# Refining a minibinder against a SpoVG family protein

The binder covers a patch of strands and adjoining loops on a SpoVG family protein from Bacillota, where aromatic and aliphatic side chains lie beside charged ones. All structures and binding effects here are computed from modelled interfaces, not measured.

Target sequence: MATKQSENGQKKKAPAFSAKIDALCDTGSSTKAFASVCISGRFVVRDIAVMEGKNGLFARMPCRSYQDRHGNTHYSDTFFPLNANDRTAINEAVLSAYQQELEQSEAEGLDESEDASEGMAPQM

Starting binder, 69 residues in three helices: SSPLRENVIGTIYSIIEQIEEVEDEKKREKAIKVADKYLDKAENASDSDDILANILNKAIAETVAILDS

Backbone model:
């Protein structure tokens, strides 16, 4: 049996992030979709938004408002990574899932739109 | 400036909101002083993820210890 290289075997297991798109948004707003991320197969974070900013798409974590001690309103994420590697991994998982969902949605949209008037055939 | 700093600060404010509902006046006052200390640290710390994460973890641990005492 071959000896494993130590390069990857020395890291403690990072959480595995898998994402899925819960809804596609078709408004003119900068919000394009909502997503969920599963962490290590055991915890799910919902209400992650796929947003379009000036520099392209990004994942926005769920957030809430709070008031600081001067009464000014700010926003803070209710779930967020504590390091850059996890921040990048979550963002990449969400955006990859979004791209796959767009491709699947396009494929499904080709099925019945040509015969929409016939798809409402009366059954009574 | 960093998203982590903003999230750490917002979480400490959430902790303060919860402490304000504590009925035990002595525990409430002591826990708020600890939370305020870490809020100041979060506002003034460098943009190191390790430093900011440590500030948050200590804010939680020390306030919980007071409330559970």
């Amino acid at each position: 049996m071959a000896t494993k290289q130590s390069e990857n075997g020395q890291k403690k297991k990072a959480p595995a992030f898998s994402a899925k798109i819960d809804a596609l948004c078709d408004t003119g707003s900068s919000t394009k979709a909502f997503a969920s991320v599963c962490i290590s197969g055991r915890f799910v974070v919902r209400d992650i938004a796929v947003m379009e900013g000036k520099n392209g798409l990004f994942a926005r974590m769920p957030c809430r408002s709070y008031q600081d001690r001067h009464g000014n309103t700010h926003y803070s994420d209710t779930f967020f990574p504590l390091n850059a590697n996890d921040r990048t991994a979550i963002n990449e998982a969400v955006l990859s899932a979004y791209q796959q969902e767009l491709e699947q949605s396009e494929a499904e949209g080709l099925d019945e739109s040509e015969d929409a008037s016939e798809g409402m055939a009366p059954q009574m | 400036s960093s998203p982590l700093r903003e999230n750490v600060i917002g979480t400490i404010y959430s902790i303060i909101e919860q402490i304000e509902e504590v009925e035990d006046e002595k525990k409430r006052e002591k826990a708020i002083k600890v939370a305020d200390k870490y809020l100041d640290k979060a506002e003034n710390a460098s943009d190191s993820d390790d430093i900011l994460a440590n500030i948050l973890n200590k804010a939680i641990a020390e306030t919980v210890a007071i409330l559970d005492s």

Initially, binder helix 1 runs along target R64, Y66, D77 and F80, helix 2 meets target R69, and helix 3 lies by target L82. Each mutant is made from the baseline, the best design so far. Substitutions always refer to the binder.

## N7Y + G10M + E43D

Q: N7 hydrogen-bonds to target D77, G10 grazes target R64, Y66 and S76, and E43 forms a salt bridge with target R69. Could these substitutions cost the binder some grip?

A: Yes, the predicted grip loosens greatly, and no reliable pose emerges. Larger side chains at 7 and 10 may crowd helix 1 off the surface.

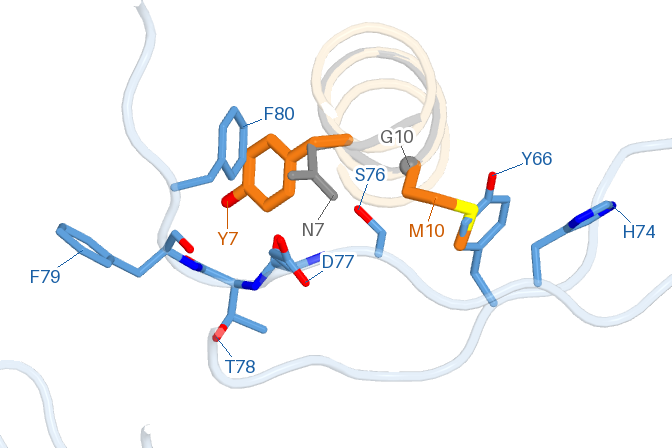
N7Y and G10M near target Y66, S76, D77 and F80, with old side chains gray, new ones orange and target residues blue. Each close-up shows one of several predicted models, with close polar atoms joined by dashes; the description keeps to bonds found in a majority of the models.

## E6H + S14F + N57A

Q: E6 brushes target Y66 and S76, S14 brushes target R64, and N57 has no steady contact. Would this mutant outcompete the baseline?

A: Yes, by a wide predicted margin, so it becomes the baseline. H6 hydrogen-bonds to the target Y75 backbone, and F14 packs against target R64, Y66 and S76. These gains probably outweigh two lost salt bridges, to target R69 and R87.

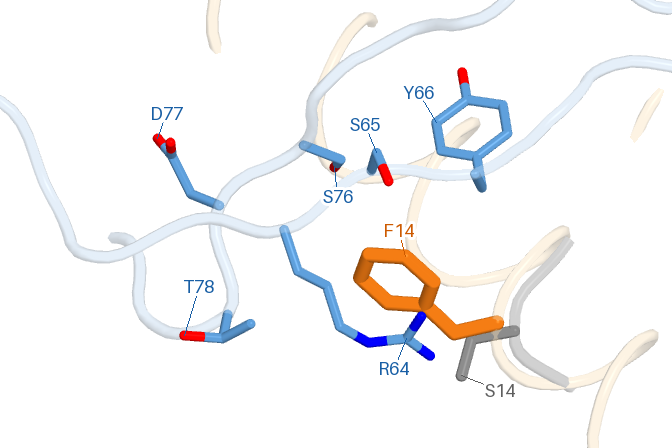
S14F beside target R64, Y66 and S76.

## P3Q + D36Y + D49V

Q: P3 rests on target R87, D36 skims target R69, and D49 hydrogen-bonds to the target A84 backbone. Would this mutant bind better or worse?

A: Worse, as modelled. Q3 hydrogen-bonds to target R87, Y36 meets target R69, and V49 meets target L82. However, binder Y13 loses its packing on target R69, and binder L56 leaves target F80, which may cost more.

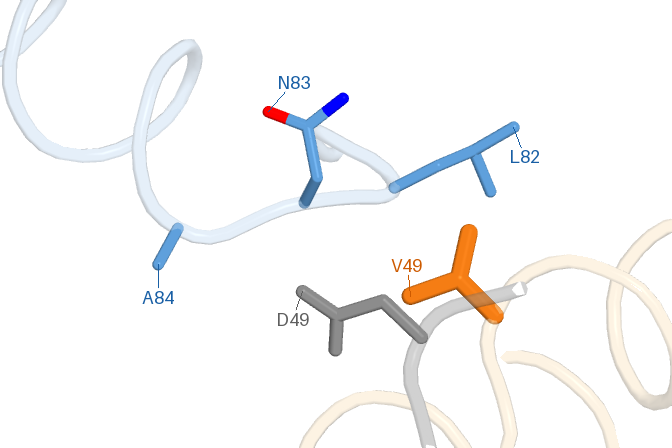
D49V beside target L82, N83 and A84.

## N7L + Y13T + A53V

Q: N7 hydrogen-bonds to target S76 and D77, Y13 lies against target Y66, D68 and R69, and A53 touches target L82. Does this mutant give the target a stronger partner?

A: No, a much weaker one is predicted, with no dependable pose. Leucine cannot make asparagine's side-chain hydrogen bonds, and threonine lacks tyrosine's broad ring. Either loss could matter.

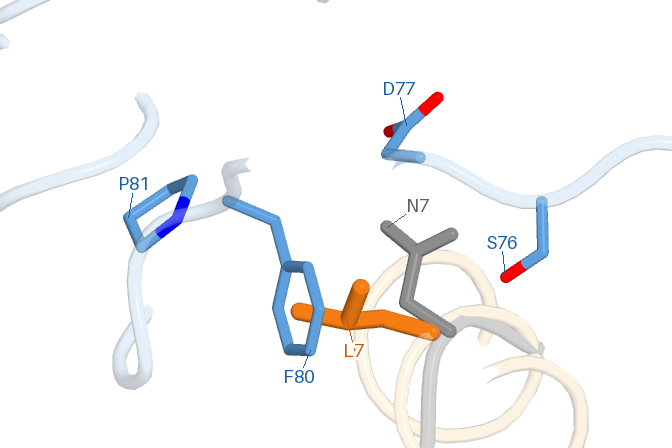
N7L near target S76, D77 and F80.

## L4T + K33A + L56W

Q: L4 packs against target F80 and L82, K33 makes no lasting contact, and L56 touches target F80. Would these substitutions tighten or loosen the grip?

A: Loosen it sharply, the prediction says. W56 reaches target F79 and L82, but T4 loses contact. In this pose, the tryptophan apparently cannot repay the lost leucine packing.

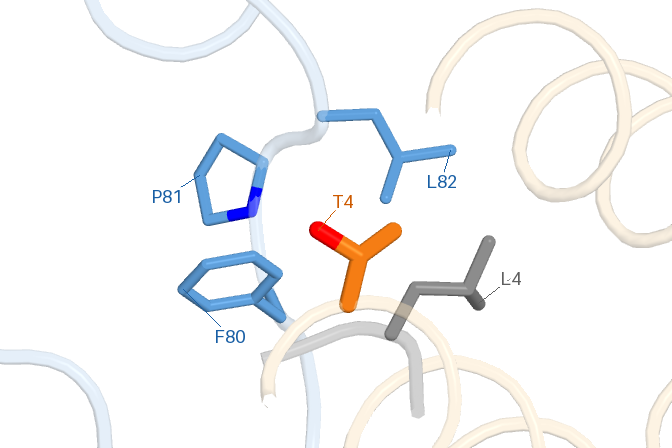
L4T beside target F80, P81 and L82.

## I9V + T11L + E17Q

Q: I9 grazes target Y66, T11 grazes target S76, D77 and F80, and E17 pairs with target R64. What is the net effect on binding?

A: A large predicted loss. V9 stays marginal and L11 packs on target F80, but neutral Q17 gives up the salt bridge, a likely cause. Binder D49 also loses its hydrogen bond to target A84.

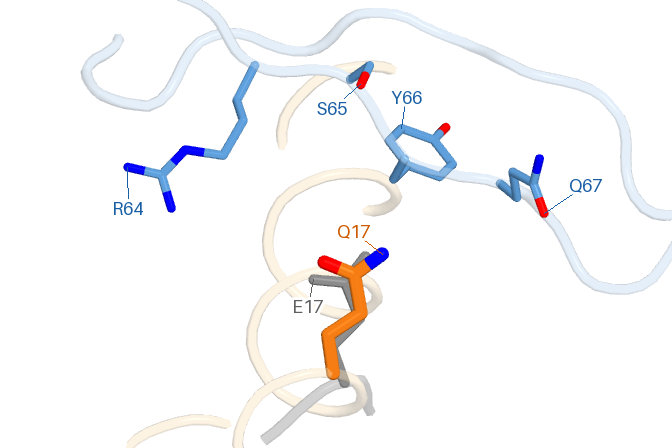
E17Q near target R64, Y66 and Q67.

## F14Y + D36T + D49V

Q: F14 sits against target R64, Y66 and S76, D36 skims target R69, and D49 bonds to the target A84 backbone. Could these substitutions cost some grip?

A: Yes, a great deal in the model, which finds no convincing pose. The added hydroxyl at 14 may fit poorly, though D49V has now appeared in two losing mutants.

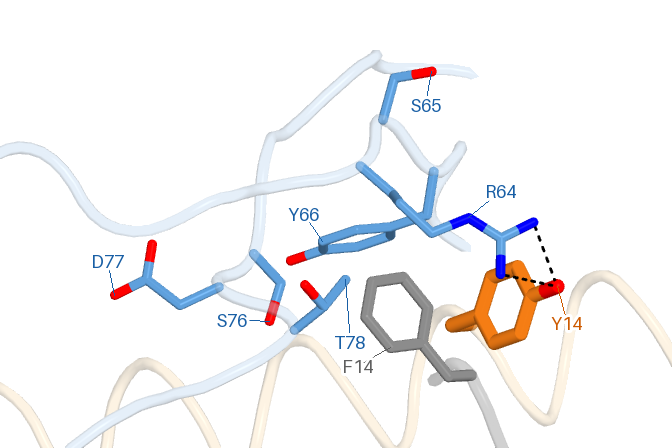
F14Y beside target R64, Y66 and S76.

## E23K + N54D + L56W

Q: E23, in a loop, and N54 have no steady target contact, while L56 touches target F80. Would this mutant outcompete the baseline?

A: Yes, it is predicted to, and it becomes the baseline. K23 and D54 stay off the target, while W56 spreads across target P15, F79, F80, P81, L82 and D86 and hydrogen-bonds to the F80 backbone.

The pose shifts: binder N7 loses its hydrogen bonds, but binder V8, G10 and T11 engage target L82, R64 and F79, respectively. Tryptophan's large ring and NH donor seem suited to this patch, although its earlier failure shows that context matters.

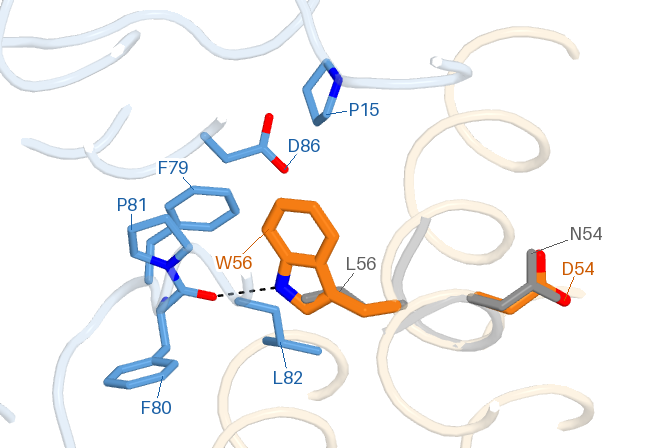
L56W and N54D, with target P15, F79, F80, P81, L82 and D86.

## Y13F + E43L + L67I

Q: Y13 hydrogen-bonds to the target R69 backbone, E43 pairs with that arginine's charge, and L67 packs against target R42 and F43. Would this mutant bind better or worse?

A: Far worse by prediction, with no trustworthy pose. Removing both a hydroxyl and a carboxylate may release target R69, and isoleucine's different branching could also fit badly.

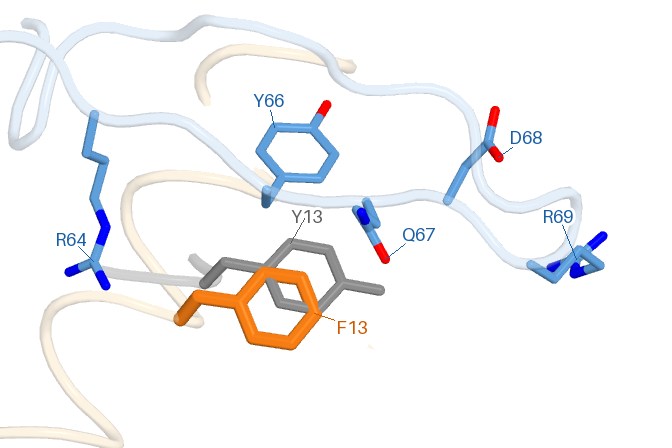
Y13F near target Y66, D68 and R69.

## L4Y + L39Y + W56I

Q: L4 touches target L82, L39 leans on target R69, and W56 covers the patch around target F79 and F80. Does this mutant make a stronger partner?

A: No, a far weaker one is expected, and its placement is uncertain. Isoleucine offers neither tryptophan's area nor its hydrogen bond, and the new tyrosines may add crowding.

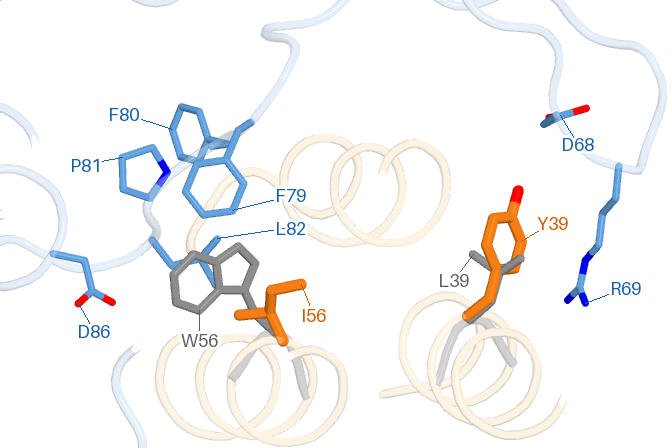
W56I and L39Y, with target R69, F79, F80 and L82.

## P3A + L4T + K33A

Q: P3 and K33 have no steady target contact, and L4 touches target L82. Would these substitutions tighten or loosen the grip?

A: Tighten it, as computed, so all three carry forward. A3 and A33 stay off the target and T4 only grazes target L82, so contacts do not explain the gain. L4T + K33A accompanied a large loss earlier; perhaps the shifted pose depends less on L4.

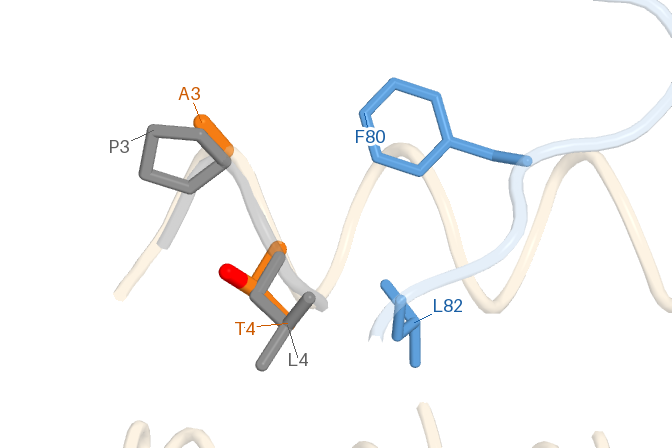
L4T and P3A near target F80 and L82.

## I19L + E43I + A53H

Q: I19 packs on target F43, E43 engages target R69 and H70, and A53 brushes target L82. What is the net effect on binding?

A: A steep predicted loss. L19 keeps its contact and H53 packs on target L82, but I43 forfeits a salt bridge and a hydrogen bond, plausibly the main cost. Binder G10 also loses its backbone bond to target R64.

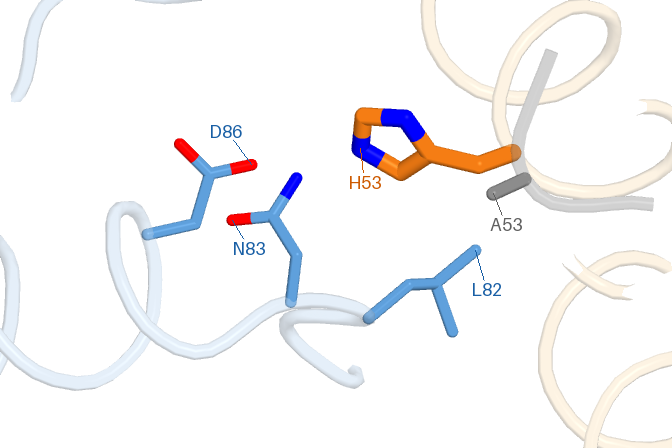
A53H near target L82, N83 and D86.

## I15V + E43R + I60A

Q: I15 meets target F43, E43 engages target R69 and H70, and I60 rests on target P15 and F79. Could these substitutions cost some grip?

A: Yes, the modelled grip loosens markedly and the pose moves. The shorter V15 and A60 lose contact, while R43 puts a positive charge beside target R69. Lost packing and repulsion probably compound each other.

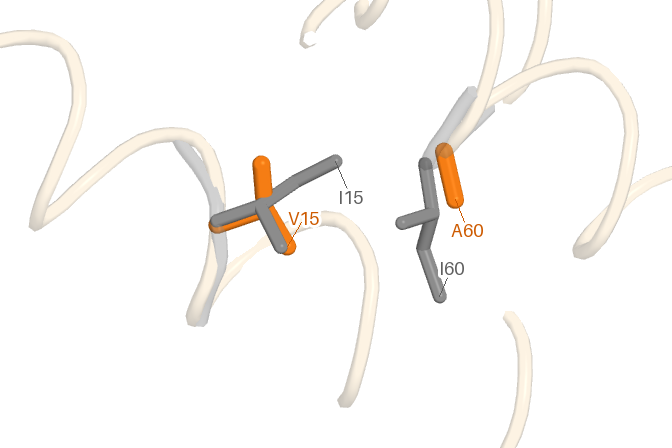
I60A and I15V, with no target residue close enough to draw.

## I15L + W56L + V64E

Q: I15 meets target F43, W56 covers the patch around target F80, and V64 packs against target S40, R42 and F43. Would this mutant outcompete the baseline?

A: No, it is predicted to lose heavily. L15 and E64 have no steady contact, and L56 merely skims target F80. Binder N7 regains hydrogen bonds to target S76 and D77, suggesting a slide toward the earlier pose as hydrophobic packing is lost.

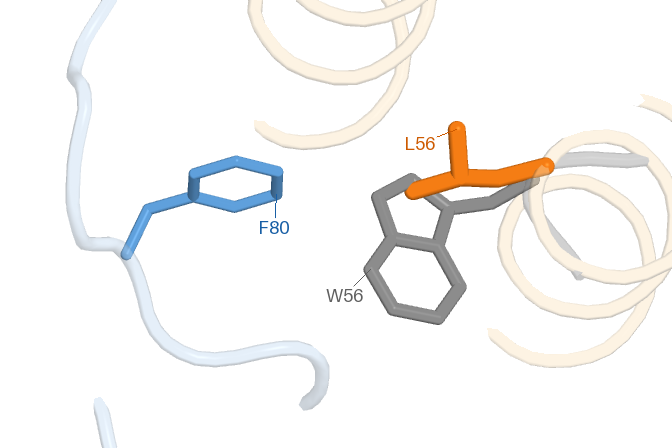
W56L beside target F80.

## D40Y + E43A + L67E

Q: D40 and E43 both form salt bridges with target R69, and L67 lies against target R42 and F43. Would this mutant bind better or worse?

A: Much worse, according to the prediction. The pose shifts, and all three new residues lack steady contact. New hydrogen bonds from binder S1 and T4 to target R87 seem a poor exchange for the salt bridges and leucine packing.

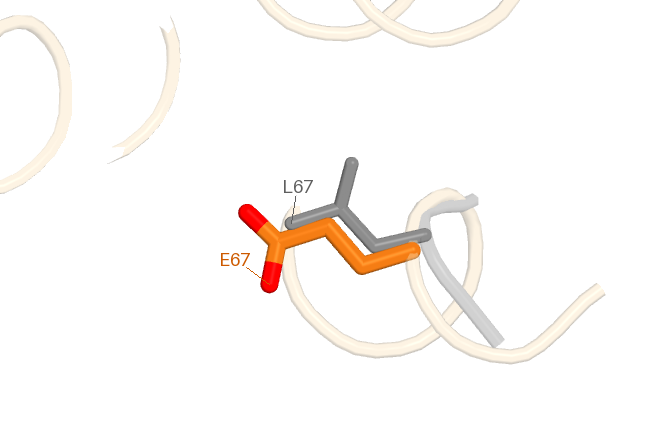
L67E, with no target residue near enough to show.

## F14S + W56L + V64I

Q: F14 now nestles among target I39, F43, V44, V45, T78 and F79, W56 covers the patch around target F80, and V64 meets target S40, R42 and F43. Does this mutant make a stronger partner?

A: No, a much weaker one is predicted, without a credible pose. Removing two large aromatic rings probably strips away the interface's hydrophobic core, obscuring any effect of V64I.

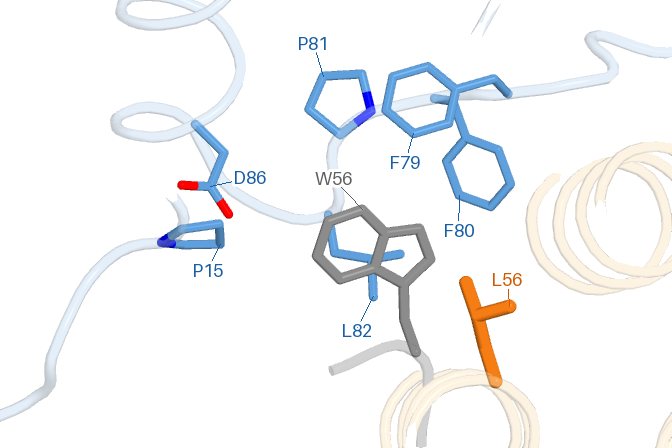
W56L with target P15, F79, F80, P81, L82 and D86.

## What this target wants

The best design combines E6H + S14F + N57A, E23K + N54D + L56W, and P3A + L4T + K33A. It is predicted to bind far better than the start, with a confidently modelled interface.

Final binder: SSATRHNVIGTIYFIIEQIEEVKDEKKREKAIAVADKYLDKAENASDSDDILADIWAKAIAETVAILDS

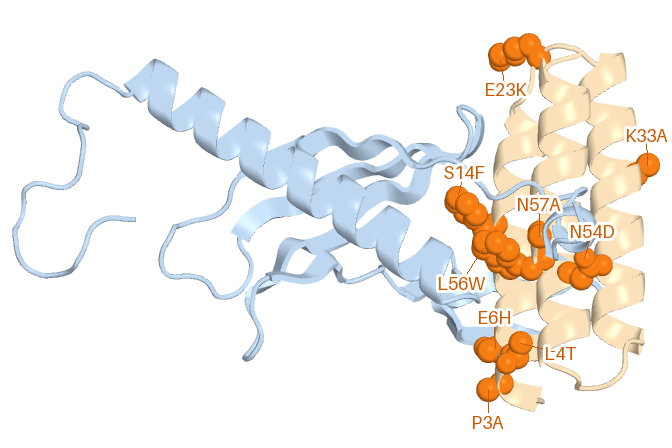
The final complex, with the target pale blue, the binder pale orange and side chains that differ from the start as orange spheres.

Because substitutions came in groups, each position's role is an inference. The predictions favor two aromatic anchors on the binder: phenylalanine at 14, in the hydrophobic site around target F43 and F79, and tryptophan at 56, along target F79 to L82. Aliphatic binder residues I15, I19, V64 and L67 surround target F43, while I60 covers target P15 and F79.

Around this core, the predictions favor acids facing the target's arginines: binder E17 for R64, D40 and E43 for R69, and D68 for R42. They also favor binder H6 and Y13, which hydrogen-bond to the target backbone, and glycine at 10, where helix 1 passes close to the surface. They argue against shrinking the anchors, putting charges in place of binder V64 or L67, and replacing binder E43, especially with a positive side chain.